Redesigning a minibinder against geranylgeranylglyceryl phosphate synthase

A leucine on a loop of the target, geranylgeranylglyceryl phosphate synthase from Bacteroidota, sat at the centre of this site, surrounded by side chains from the second and fourth helices of a 94-residue minibinder. All structures and outcomes here were computed, and none was checked by experiment.

Target sequence: MKTVSKLLKNLSKSRRKGVAWLVDPEKELDLEQFSWIGNSGLDLILVGGSSFSAGYFDKTVQQLRKIGRSIPICIFPGSYLQLSQKADAILFMVLISGRNPEFLISHQVKAALEVQESGLEVLPTGYILVNNGELLSVHSVSQTLPLSNDDPDFVKSTALAGKFMGMRFFYLDAGSGASVPVSSGVISAVKNAVKSPLIVGGGLTDSEKVRKAFDAGADLIVLGNAIEKDPGFLSEVLDIKRWYNHSLNIN

Starting binder: MSEEEIAREVLELAQGVEDSGELHDRLMRLLNEVFSEAESEEELAEAVEFLKKALKDSGADPKRLKYLARYTAIFIAIHLGKDEAEEFLRELLE

That leucine was the target's L145. Each variant was built on the parent, the best design up to that point, and its mutations were dropped unless it became the new parent.

The first variant was G21K+I74V. On helix 2, the binder's G21 had grazed target F154, while I74 on helix 4 had rested against target G133, H139, L145 and P146. Predicted affinity fell sharply. No reliable binding pose emerged, leaving no contacts to interpret. A charged lysine may have suited the aromatic F154 poorly, but the two mutations were not separated.

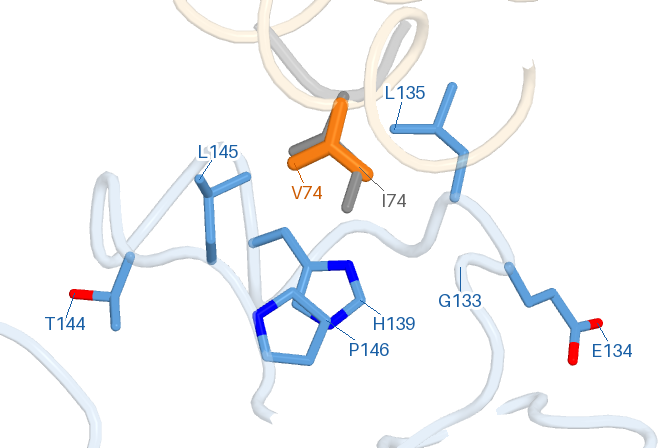
Binder mutation I74V, with the old side chain in gray, the new one in orange, and target residues including G133, H139, L145 and P146 in blue. Throughout, dashed lines are the polar contacts of just the one model drawn; the text counts only contacts that most of the models share.

D25E+K82M changed an aspartate that formed a salt bridge with target R99 and a helix 5 lysine that leaned on target L135. With these mutations, the binder was expected to bind less tightly. Both contacts survived, and binder L89 also reached L135, but binder I78 lost target H139 and S140. That loss may have outweighed the gain.

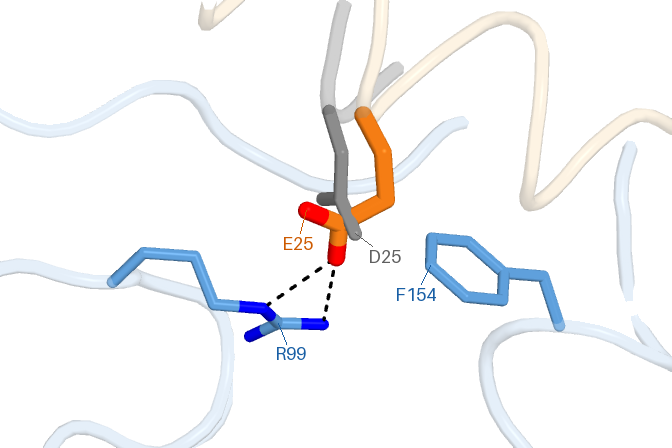
Binder mutation D25E, with target R99 and F154.

S20Y+I74H replaced a serine hydrogen-bonded to target D151, along with the isoleucine lying between target H139 and L145. Once these were made, the modelled grip was far looser than the parent's. The binder could not be placed with confidence. Tyrosine may have been too large for the serine's role, or histidine too polar for the isoleucine's.

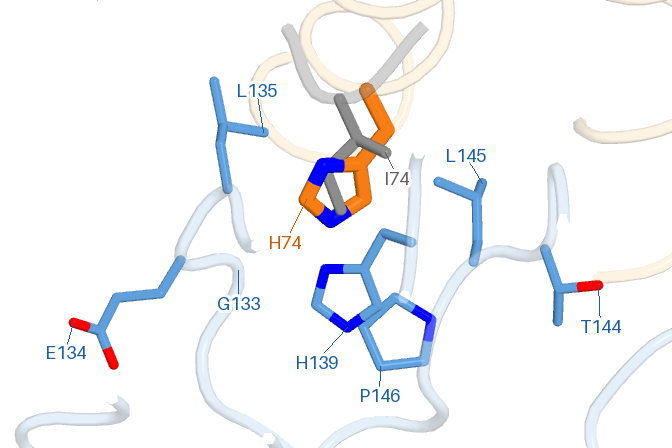
Binder mutation I74H, with target G133, H139, L145 and P146.

G21V+R70Y altered the glycine beside target F154 and an arginine that touched target G133 and hydrogen-bonded to the N132 backbone. Given this pair, the binder was predicted to bind worse. V21 met F154, and Y70 spread over target G133, E134, L135 and P146, bonding to H139 and the E134 backbone. However, the N132 bond was gone, binder Y71 lost N132 and G133, and binder H24 lost target L147. The added ring probably unsettled the existing fit along the loop.

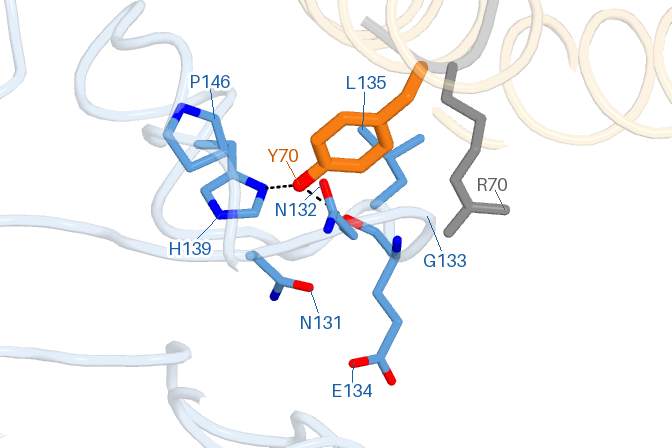
Binder mutation R70Y, with target N132, G133, E134, L135 and H139.

In H24L+R70K, the original histidine had lain against target L145, L147 and F154, and the arginine had held the target's N132 backbone. The computed result was a steep decline in binding. No dependable complex was found. The histidine's polar ring or the arginine's longer reach could have mattered, or both.

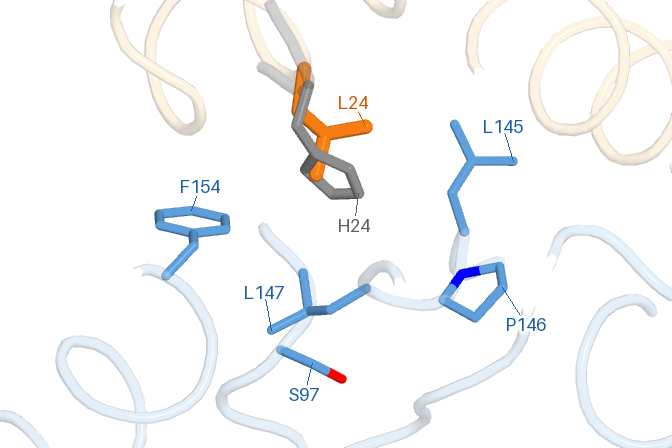
Binder mutation H24L, with target L145, P146, L147 and F154.

G21I+D57N changed the glycine that only brushed target F154 and a helix 3 aspartate with no lasting target contact. This variant outperformed the parent in predicted binding and took its place. I21 settled against F154, while N57 stayed out of the interface. Covering the aromatic ring with a hydrophobic side chain was the likelier explanation, though an indirect contribution from N57 could not be excluded.

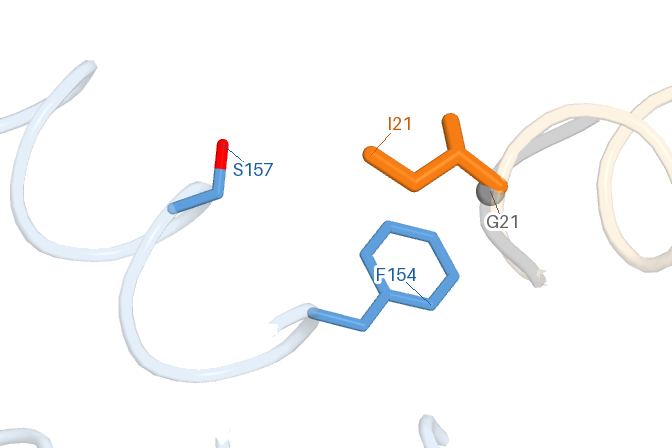
Binder mutation G21I, with target F154 and S157.

R70H+K82V exchanged the arginine bonded to target N132 and the lysine resting on target L135. Predicted affinity dropped a long way. H70 touched target G133 and E134 and bonded to the G133 backbone instead, while V82 made no stable contact. Binder Y71 lost its bond to the target's N131 backbone and its contacts with N132 and G133. As with tyrosine, a ring at position 70 appeared to disturb its neighbour.

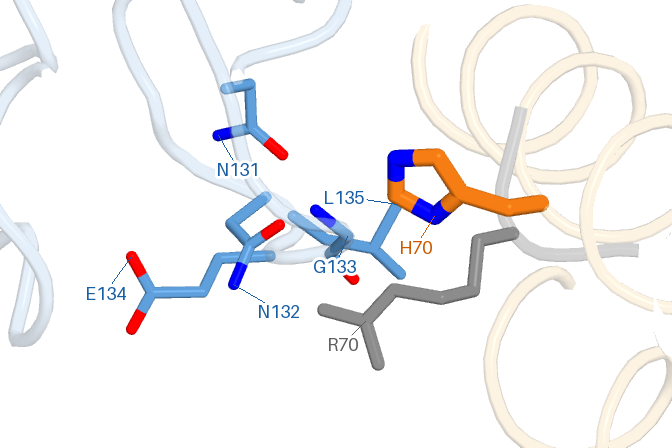
Binder mutation R70H, with target N131, N132, G133 and E134.

K66R+I74Q replaced a lysine that had no consistent target partner and the isoleucine seated against target G133, H139, L145 and P146. With this pair, the binder was expected to bind much less tightly. R66 remained unengaged. Q74 bonded to the target's G133 and E134 backbones and reached L135 but left L145, and binder Y71 lost a bond to the target's S148 backbone. The new polar contacts probably could not repay the cost of burying an amide and giving up the leucine.

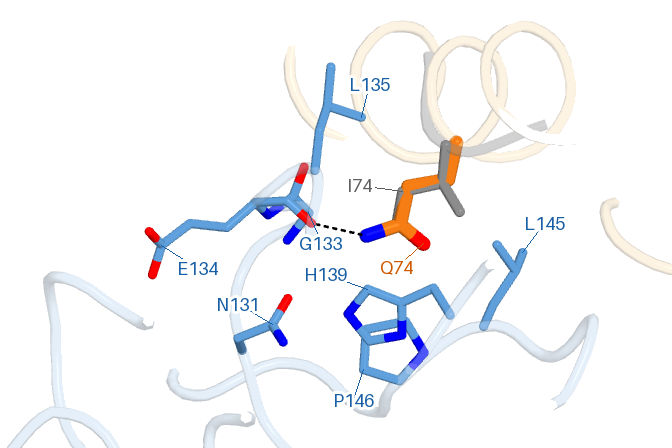
Binder mutation I74Q, with target G133, E134, L135, H139 and L145.

I21G+I78F removed the side chain covering target F154 and enlarged an isoleucine that touched target H139, S140 and Q143. The modelled grip became looser than the parent's. G21 scarcely reached F154, and F78 kept only Q143. Binder L27 gained target L145, but Y71 lost its bond to target S148. Thinner packing at either mutated position could have explained the decline.

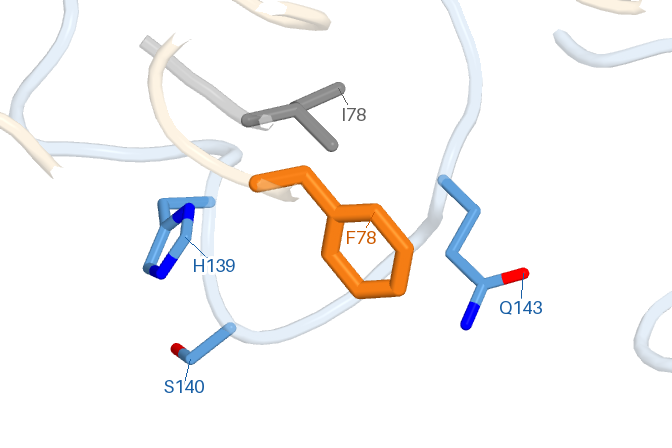
Binder mutation I78F, with target H139, S140 and Q143.

D25Y+Y71L changed the salt-bridge partner of target R99 and a tyrosine that lay along the target loops, bonding to the backbones of N131, P146 and S148. So changed, the binder was predicted to bind worse. Y25 hydrogen-bonded to R99 and touched target F154, but offered no negative charge. L71 retained only target L145 and P146. Packing apparently could not replace the lost charge pairing and backbone bonds.

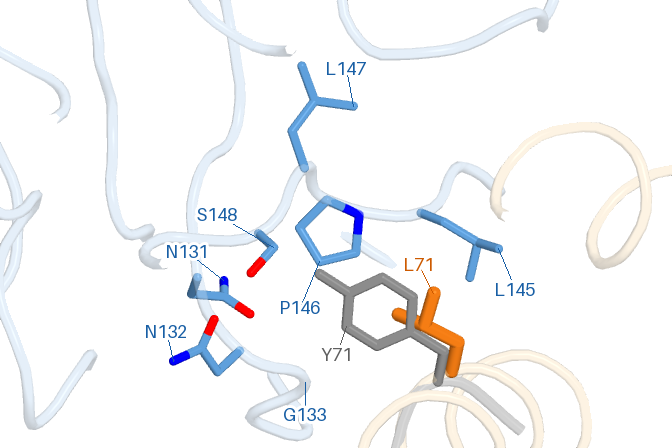
Binder mutation Y71L, with target N131, L145, P146 and S148.

D25E+M28K lengthened the acid paired with target R99 and replaced a methionine lying against R99 and target L145. The computed outcome was a decline in binding. E25 kept the salt bridge and K28 kept the methionine's neighbours, but the lysine brought positive charge close to R99, and binder Y71 lost target G133. Repulsion was a plausible cause, although D25E had now appeared in two weaker variants and may have shared the blame.

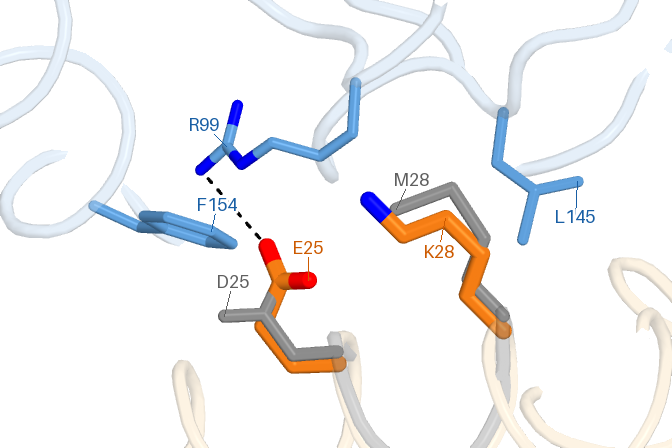
Binder mutations D25E+M28K, with target R99, L145 and F154.

M28E+I74V made that same methionine, beside target R99 and L145, an acid, and shortened the isoleucine against target G133, H139, L145 and P146. Its predicted binding surpassed the parent's, and both mutations were carried forward. E28 bonded to the R99 and L145 backbones and touched target T144, while V74 gave up only P146. Among other shifts, binder H24 gained a bond to the P146 backbone and Y71 lost its bond to target S148. Glutamate probably suited the backbone amides and nearby positive charge. Valine was evidently tolerable here, which cast suspicion on G21K in the first variant.

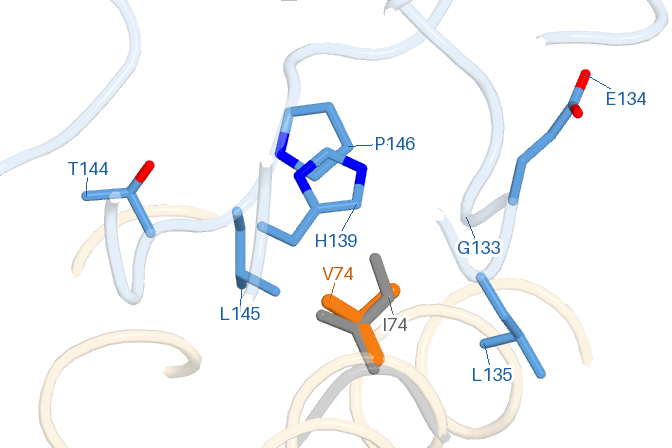
Binder mutation I74V, with target G133, H139, T144 and L145.

N32Q+F75Y extended an asparagine that just reached target Q143 and added a hydroxyl to a phenylalanine resting on target L145. Predicted affinity increased, and this variant became the parent. Q32 bonded to the target's R99 backbone, and Y75 stayed on L145. Binder E28 traded its R99 backbone bond for one to target T144. The longer amide may have allowed a better arrangement of hydrogen bonds, though neither mutation was tried alone.

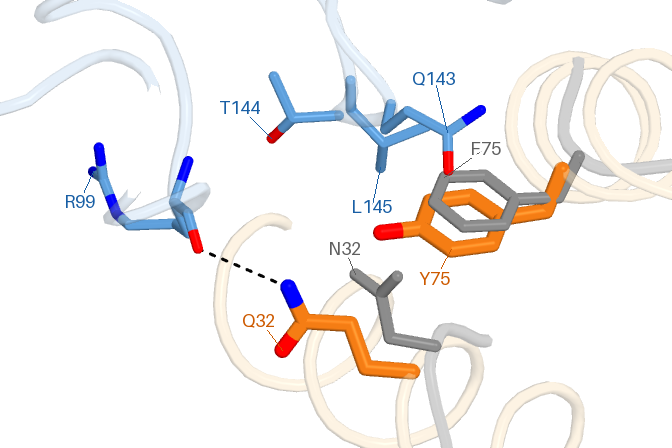
Binder mutations N32Q+F75Y, with target R99, Q143, T144 and L145.

I21P+Y75F changed the isoleucine on target F154 and took the hydroxyl off the ring on target L145. With these, the binder was expected to bind less tightly. P21 still met F154, and F75 touched target Q143, T144 and L145. Binder E28 returned from T144 to the target's R99 backbone even with Q32 present, suggesting that the hydroxyl had helped orient it. Proline may also have strained helix 2.

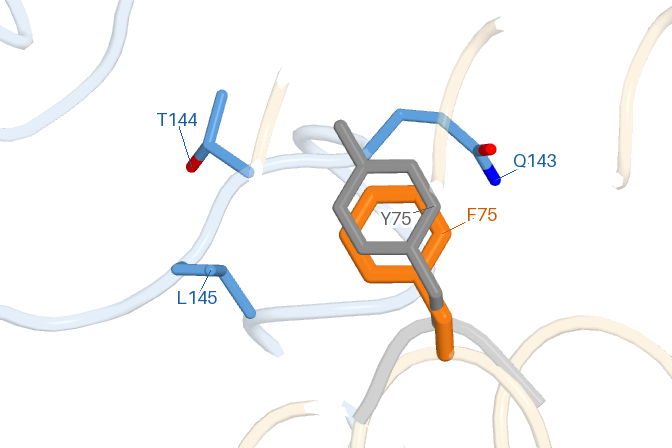
Binder mutation Y75F, with target Q143, T144 and L145.

A77L+A85M enlarged two alanines, the first in glancing contact with target L135 and S140, the second set against L135. Once both were made, the modelled grip was far weaker than the parent's. There was no trustworthy pose to inspect, but crowding around L135 seemed a reasonable guess.

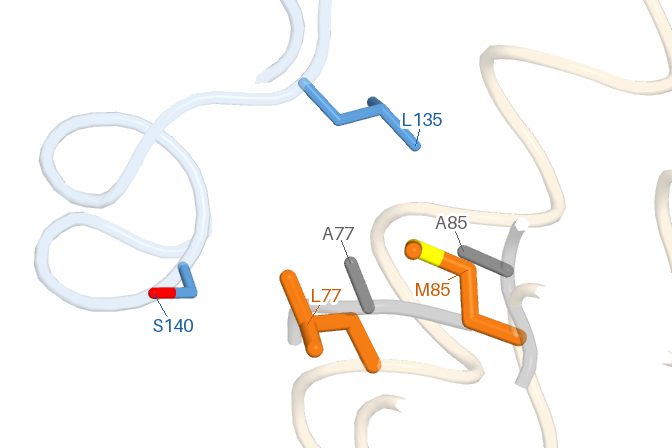
Binder mutations A77L+A85M, with target L135 and S140.

The best design overall carried G21I+M28E+N32Q+D57N+I74V+F75Y. It was predicted to bind far better than the starting binder, with a confidently modelled interface.

Final binder: MSEEEIAREVLELAQGVEDSIELHDRLERLLQEVFSEAESEEELAEAVEFLKKALKNSGADPKRLKYLARYTAVYIAIHLGKDEAEEFLRELLE

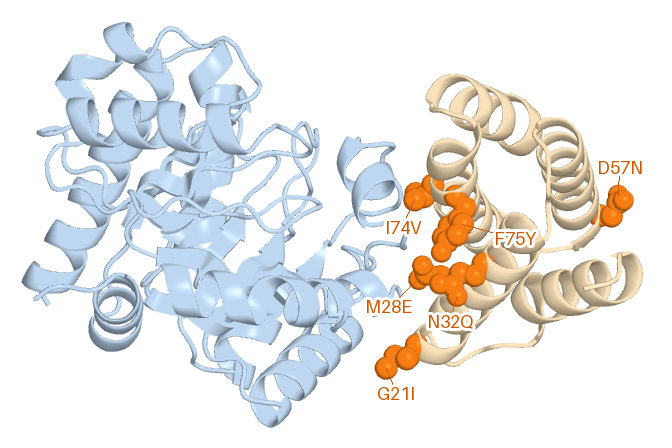
The final complex, with the target in pale blue, the binder in pale orange, and the side chains that differ from the start as orange spheres.

For this target, the predictions favored a binder that enclosed L145 with H24, Y71, a small aliphatic residue at 74 and tyrosine at 75, and that covered target F154 with isoleucine at 21. Around target R99 and T144 they favored aspartate at 25, glutamate at 28 and glutamine at 32. Binder R70 and Y71 held the target backbone at N132 and N131, S20 bonded to target D151, I78 met target H139 and Q143, and K82 and A85 rested on target L135.

Since mutations came in pairs, the cautions remained inferences. The predictions argued against lysine at binder positions 21 or 28, proline at 21, replacing D25 or R70, a polar side chain at 74, and extra bulk at 20, 77, 78 or 85. New contacts tended to help only when the hold on the target's loops was largely preserved.